# Editing a minibinder against RuvC

The target is the bacterial crossover junction endodeoxyribonuclease RuvC.

Target sequence: MKILGIDPGLQITGFGIIEIDGKGEPKLFEYGHVRTAASEGLSKRVFKIYARINALINEAQPQVMAMESVFYATNVKTAITMGHVRGAVMVAAETSGIPVFEYAPREIKMSVVGNGAASKEQVQFMVQHLLGLKEKIEPIDASDALAAALCYWHRTNLK

Starting binder: SLDELYREQYEKDLVKIFKGGPSAENFSDEDLDMLFGGRDPEEMAERLERYAKKYKAKGETKLAAEFTLLKEKLEKWAERKEAAAQ

Here is the predicted structure of the unmutated complex.
Amino acid sequence: MKILGIDPGLQITGFGIIEIDGKGEPKLFEYGHVRTAASEGLSKRVFKIYARINALINEAQPQVMAMESVFYATNVKTAITMGHVRGAVMVAAETSGIPVFEYAPREIKMSVVGNGAASKEQVQFMVQHLLGLKEKIEPIDASDALAAALCYWHRTNLK
Amino acid sequence: SLDELYREQYEKDLVKIFKGGPSAENFSDEDLDMLFGGRDPEEMAERLERYAKKYKAKGETKLAAEFTLLKEKLEKWAERKEAAAQ
């Protein structure tokens, strides 16, 4: 079973795929990111993200997508921009018939670190160790994407 | 509660790390900052002691020793953090 995590962002969208082995243990399959430039028009940036994620889904064939839910507090422009990116990513998932699961930032942090107030660096540390990685995950957006995927896995295995 | 279930998952995650990866002996101060930053050291020390006792009772002495050592490192880390804040 492969789980695709997404950390949506207009400038940088992180992605990460974990594969659950025959013993039910998560293993790193792939991670990376999509970068767009502010000098590009919004529709071109959104399309670049869609196209890359759609290609990734077709190549890796994950069974589910997981991402952080919209947790907005202070900035309407950021919320709208995030909505564009999230919509594009969701269309890519639905085009391939992949269900999308969303988790609050606090739940992802609780699931991965055991602390709902964890920093991004603490999340990165736990993701690296849980997946047995020797090198730092870069960019941190890919770490956040993998954390969403791990949250899905942990949540489905809570008793 | 969901939080309680995730705390149980955290214990399982630590077990996985110790069985497949580095010993607590090899955790640097930076690693300890990542593991324990923002947590109550006394509460965390109590949890780690409970884990050590649990796995000792199960006959998993190497794993129990990892949790004991991690607790000791947490306590020294907390002392260093308190001293640095003065």

All structures and effects on binding here are computed predictions, untested by experiment.

## Step 1: Y6L

Problem: The starting binder is the first parent sequence. Its Y6, in helix 1, hydrogen-bonds to target E107 and touches M110, S111 and L158. Can leucine substitute?

Solution: Predicted affinity falls sharply, and no reliable binding pose emerges. Leucine may lack the reach and hydroxyl this arrangement uses.

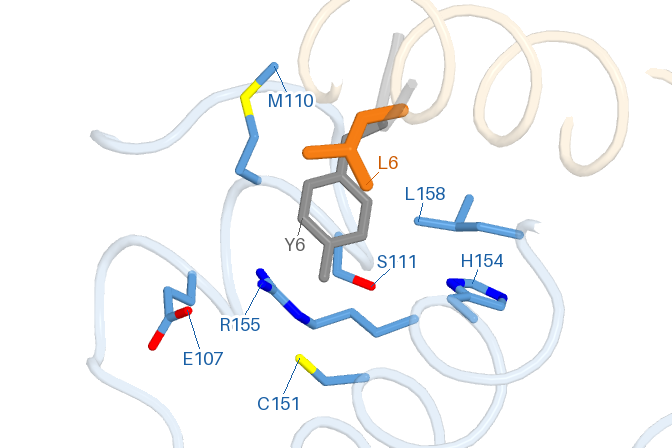
Y6L (old side chain gray, new orange) beside target E107, M110, S111 and L158 (blue). The close-ups each come from a single predicted structure, whose polar contacts are dashed; some don't hold up in repeat predictions, and the text doesn't count them.

## Step 2: L2F, Y6E, I17L

Problem: Y6 becomes glutamate, alongside helix 1 edits at L2, which touches target R155, and I17, which meets target M126 and H129. What follows?

Solution: This variant is far less likely to bind, by the model, and cannot be placed with confidence. Losing Y6 may contribute, but the edits are not separated.

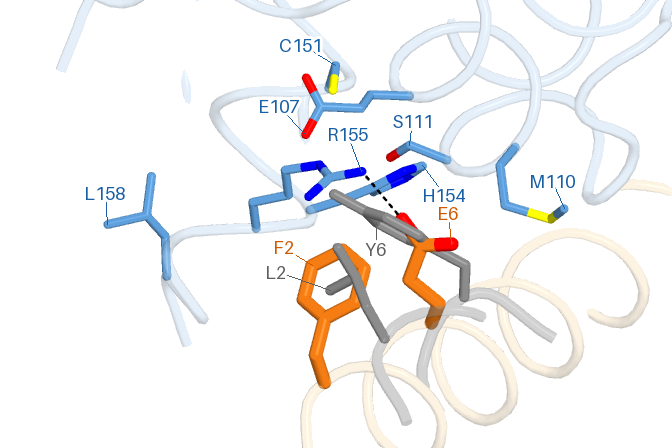
Y6E and L2F with target E107, M110, S111 and R155.

## Step 3: L5M, Q9E, L35F

Problem: Binder L5 and Q9 touch target L158 and H154 respectively, while L35, in helix 2, rests against target F125. How do these replacements fare?

Solution: Predicted affinity drops steeply. Without a dependable pose, the contacts cannot identify the cause.

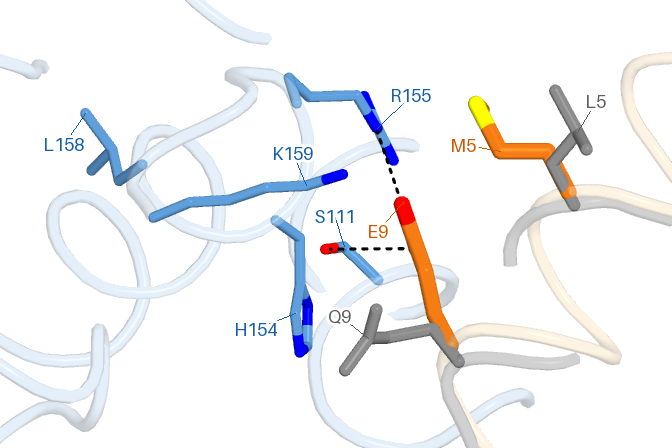
Q9E and L5M near target S111, H154, R155 and L158.

## Step 4: D13N

Problem: Binder D13, in helix 1, lies against target L130. What does a neutral amide do here?

Solution: Predicted affinity rises, and D13N enters the parent sequence. N13 keeps the contact and hydrogen-bonds to the backbone of target S111 and V112. Unlike aspartate, asparagine can donate to backbone carbonyls. That probably outweighs losing binder D3's salt bridge to target R106 and Y6's bond to target E107.

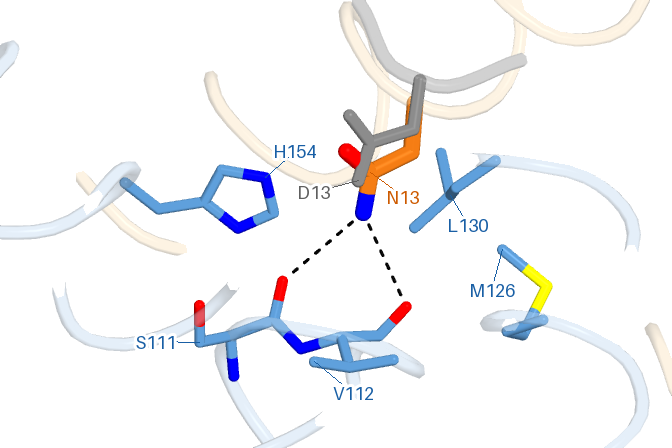
D13N with target S111, V112 and L130.

## Step 5: E8H, I17F, R39Y

Problem: In helix 1, E8 has no lasting contact and I17 touches target M126 and H129. Binder loop residue R39 hydrogen-bonds to the backbone of target V113 and G114. Do rings suit these positions?

Solution: By the model, binding becomes much less likely. H8 grazes target K159, Y39 keeps the backbone bonds, and F17 trades target M126 for F125. That shift might be costly, though it is not tested alone.

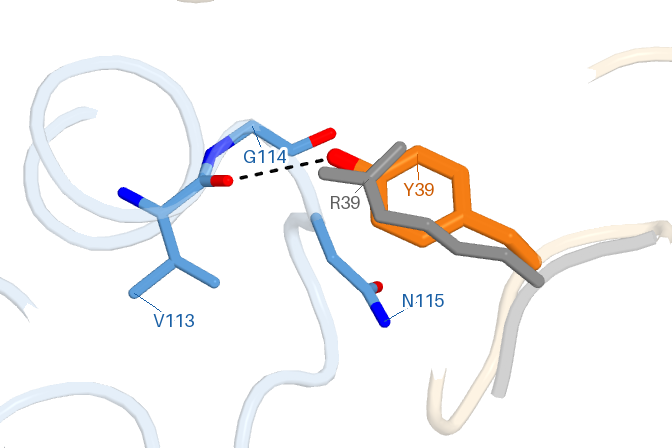
R39Y beside target V113, G114 and N115.

## Step 6: Y6E, Q9R, R39F

Problem: Binder Y6 now touches target M110 and S111 and hydrogen-bonds to R155. Binder Q9 bonds to target H154, and R39 to the target backbone. What if all three change?

Solution: Predicted affinity falls. All three positions retain some packing but lose their hydrogen bonds, a plausible shared cause.

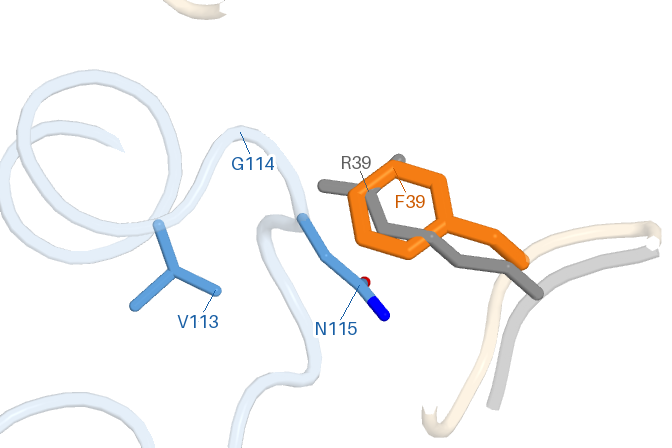
R39F with target V113, G114 and N115.

## Step 7: Y6H

Problem: Can histidine replace binder Y6 against target M110, S111 and R155?

Solution: The variant is less likely to bind, by the model. H6 touches only target M110, perhaps because the smaller ring cannot span the patch.

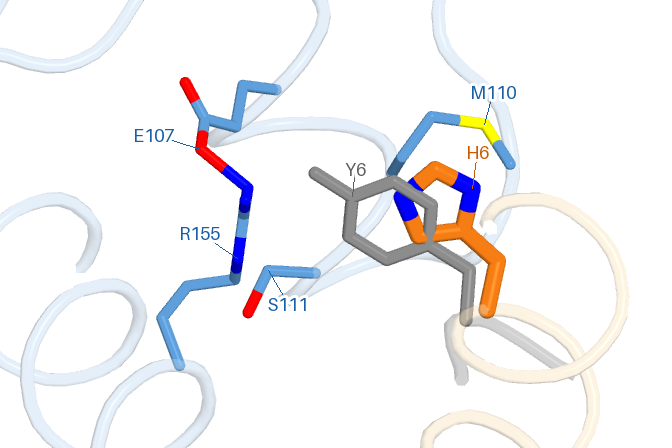
Y6H near target E107, M110, S111 and R155.

## Step 8: Q9E, S28T, L74A

Problem: Binder Q9 hydrogen-bonds to target H154. Neither S28, in a loop, nor L74, in helix 4, consistently touches RuvC. What do these edits bring?

Solution: Predicted affinity rises, and the parent sequence takes all three. E9 still touches target H154, hydrogen-bonds to S111 and forms a salt bridge with R155, while binder N13 gains a bond to target H154. The other two edits stay off the interface. Charge pairing is a likely contributor, although Q9E is not isolated and also appeared in step 3's losing combination.

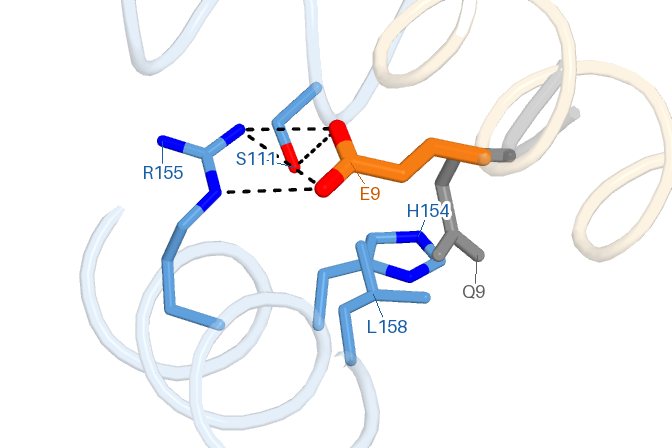
Q9E among target S111, H154 and R155.

## Step 9: Y6G, N13S, R39K

Problem: Binder Y6 touches target M110, N13 bonds to target S111, V112 and H154, and R39 bonds to target V113 and G114. What happens with smaller side chains?

Solution: Predicted affinity is about unchanged, and the parent sequence stays. G6 only brushes the target, S13 loses the backbone bonds, and K39 keeps the bond to target V113. New contacts, including binder D3's restored salt bridge to target R106, may compensate.

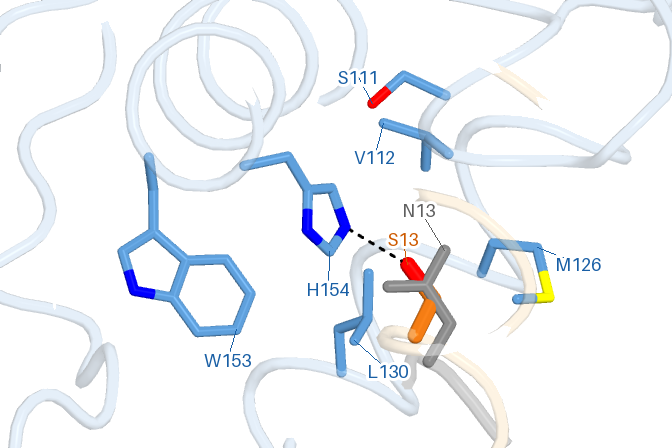
N13S with target S111, V112, L130 and H154.

## Step 10: L5Y

Problem: Binder L5, in helix 1, sits against target R155 and L158. How does tyrosine compare?

Solution: The model makes binding far less likely. Y5 keeps target R155 but loses L158, suggesting that a bulky, rigid ring fits poorly here.

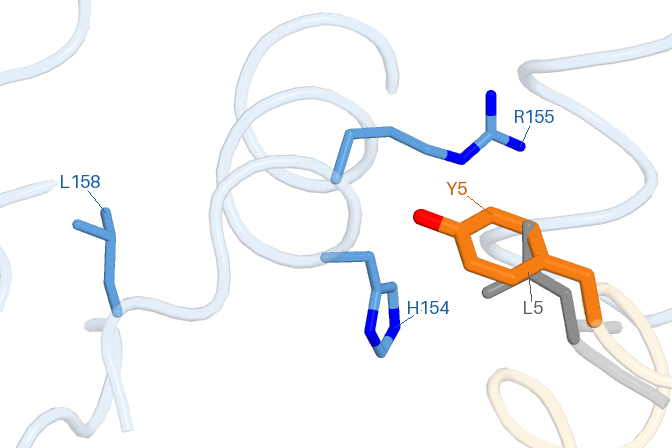
L5Y beside target H154, R155 and L158.

## Step 11: Y6R

Problem: Binder Y6 rests on target M110. What does a positive charge do there?

Solution: Predicted affinity declines. R6 forms a salt bridge with target E107 but also approaches the positive R155, whose bridge to binder E9 disappears. The repulsion and lost pairing probably cost more than the new bridge supplies.

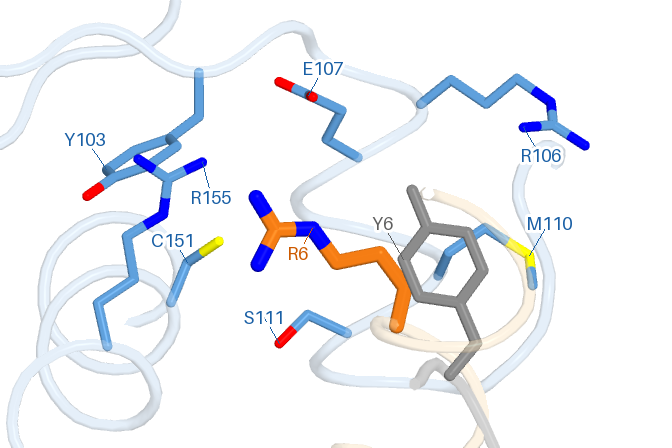
Y6R with target E107, M110, S111 and R155.

## Step 12: R39M

Problem: Binder R39 touches target G114 and hydrogen-bonds to the backbone there and at V113. Can methionine take its place?

Solution: The variant is more likely to bind, by the model, and becomes the parent sequence. M39 lies against target G114 without those bonds. The contacts do not explain the gain, though a neutral chain may be easier to withdraw from water.

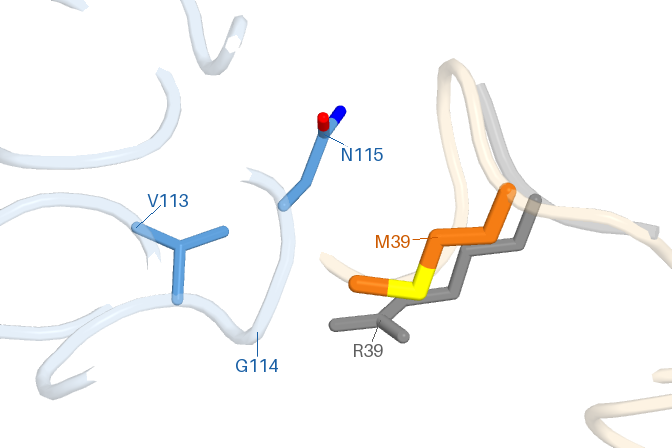
R39M near target V113, G114 and N115.

## Step 13: E9V

Problem: Binder E9 bonds to target S111, touches H154 and pairs with R155. What is the effect of valine?

Solution: There is a large fall in predicted affinity. V9 touches target S111, H154 and L158, but its side chain can form neither the hydrogen bond nor the salt bridge. Packing apparently cannot replace them.

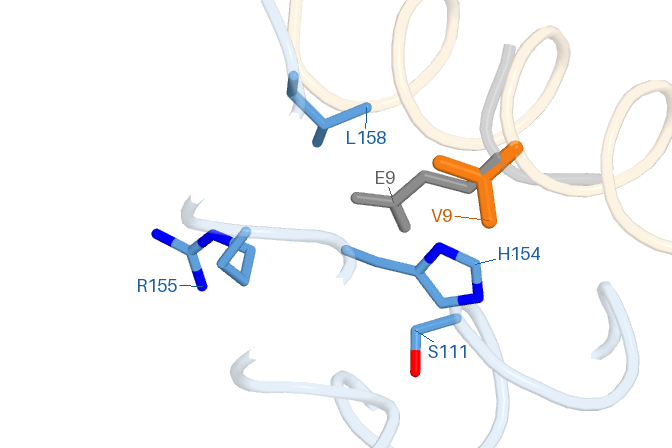
E9V with target S111, H154, R155 and L158.

## Step 14: E9D, Y51M, E72A

Problem: Binder E9, facing target S111, H154 and R155, is shortened by one carbon. Y51 in helix 3 and E72 in helix 4 have no regular target contact. How does the trio fare?

Solution: Predicted affinity rises, and all three join the parent sequence. D9 keeps glutamate's interactions and adds a hydrogen bond to target H154. Binder F27 and L35 gain contacts with target F125 and M126 respectively. The shorter acid may fit better, but M51 and A72 could contribute indirectly.

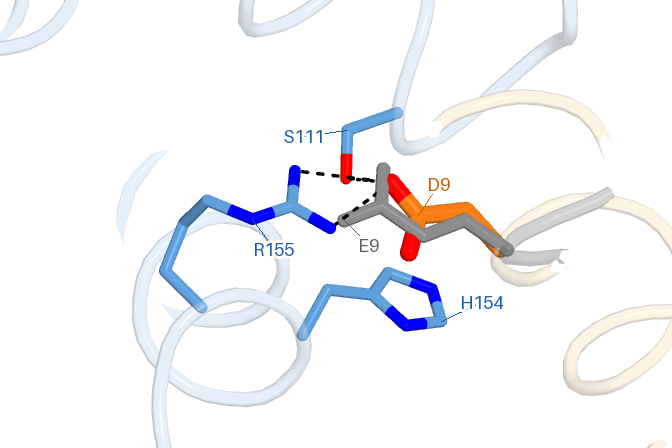
E9D beside target S111, H154 and R155.

## Step 15: K16L

Problem: Binder K16, in helix 1, lies against target E25, P26 and L130. Does swapping it for leucine matter?

Solution: By the model, binding is about as likely as before, and K16 is retained. L16 touches the same residues, suggesting that packing matters more than charge here.

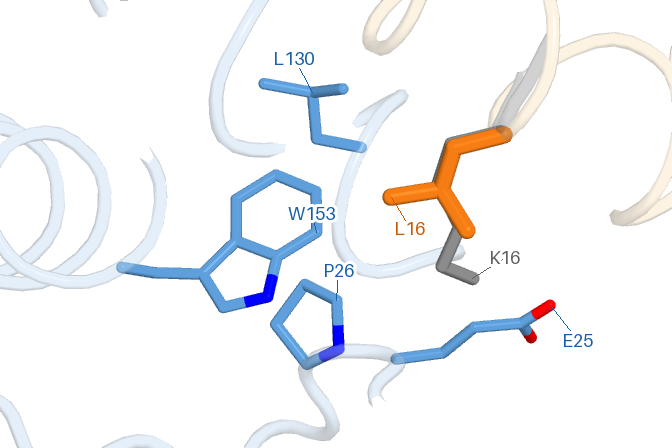
K16L with target E25, P26 and L130.

## Step 16: N13F, K16Q, F27Y

Problem: Binder N13 bonds to target S111, V112 and H154, K16 touches target E25, P26 and L130, and loop residue F27 meets target F125. What results from replacing them?

Solution: Predicted affinity plunges, leaving no trustworthy pose. Phenylalanine cannot make N13's side-chain bonds and may crowd the site, although the other edits could share responsibility.

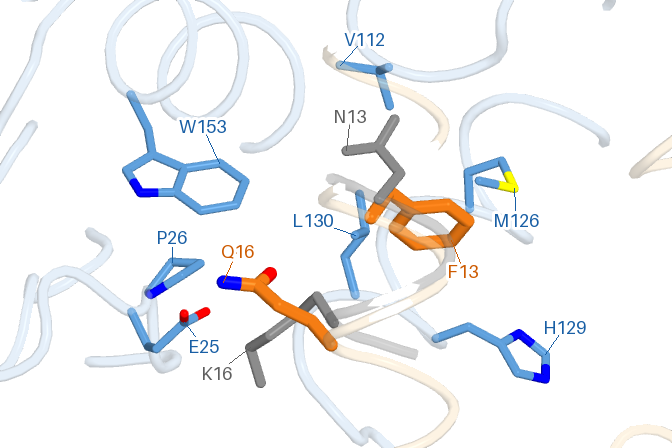
N13F and K16Q overlaid on the parent's pose, with target E25, P26, V112 and L130.

## Step 17: L5M

Problem: Binder L5 now touches target R155. What does methionine alone do?

Solution: Predicted affinity holds roughly steady, and L5 stays. M5 preserves the contact, probably because its flexible chain adapts. This casts suspicion on L35F in step 3, though the parent sequence differed then.

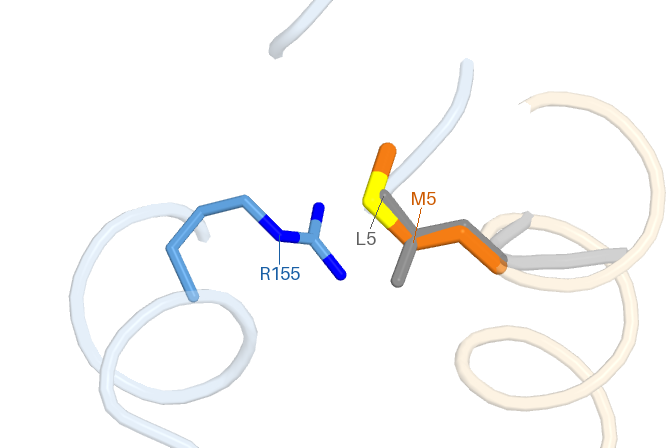
L5M beside target R155.

## The final design and what RuvC wants

The best design comes from step 14: SLDELYREDYEKNLVKIFKGGPSAENFTDEDLDMLFGGMDPEEMAERLERMAKKYKAKGETKLAAEFTLLKAKAEKWAERKEAAAQ

It carries Q9D, D13N, S28T, R39M, Y51M, E72A and L74A, and its predicted affinity is far above the starting binder's.

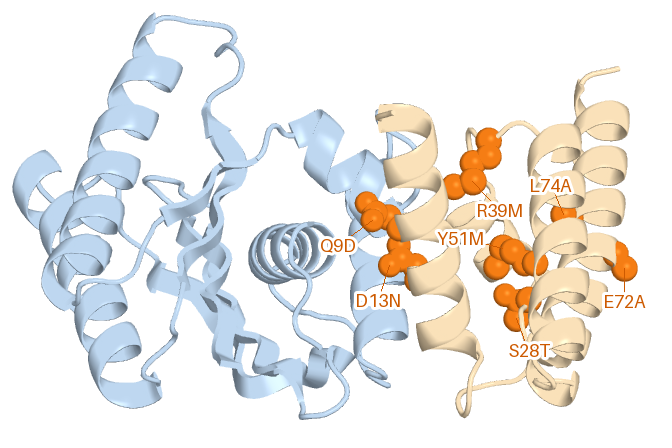
The final complex, with the target pale blue, the binder pale orange and changed side chains as orange spheres.

The predictions favor a polar center on binder helix 1: an acid at position 9 for target S111, H154 and R155, and asparagine at 13 for the backbone of target S111 and V112. Around it, they favor leucine or methionine at 5 and methionine at 39, and accept lysine or leucine at 16. Tyrosine at 6 beats every single replacement tried, although glycine is tolerated in one combination.

In the modeled complex, binder I17, F27, M34 and L35 together cover the hydrophobic patch around target F125 and M126, though none is edited alone. The predictions argue against tyrosine at 5, arginine at 6, valine at 9 and, less certainly, phenylalanine at 13, 17 or 35.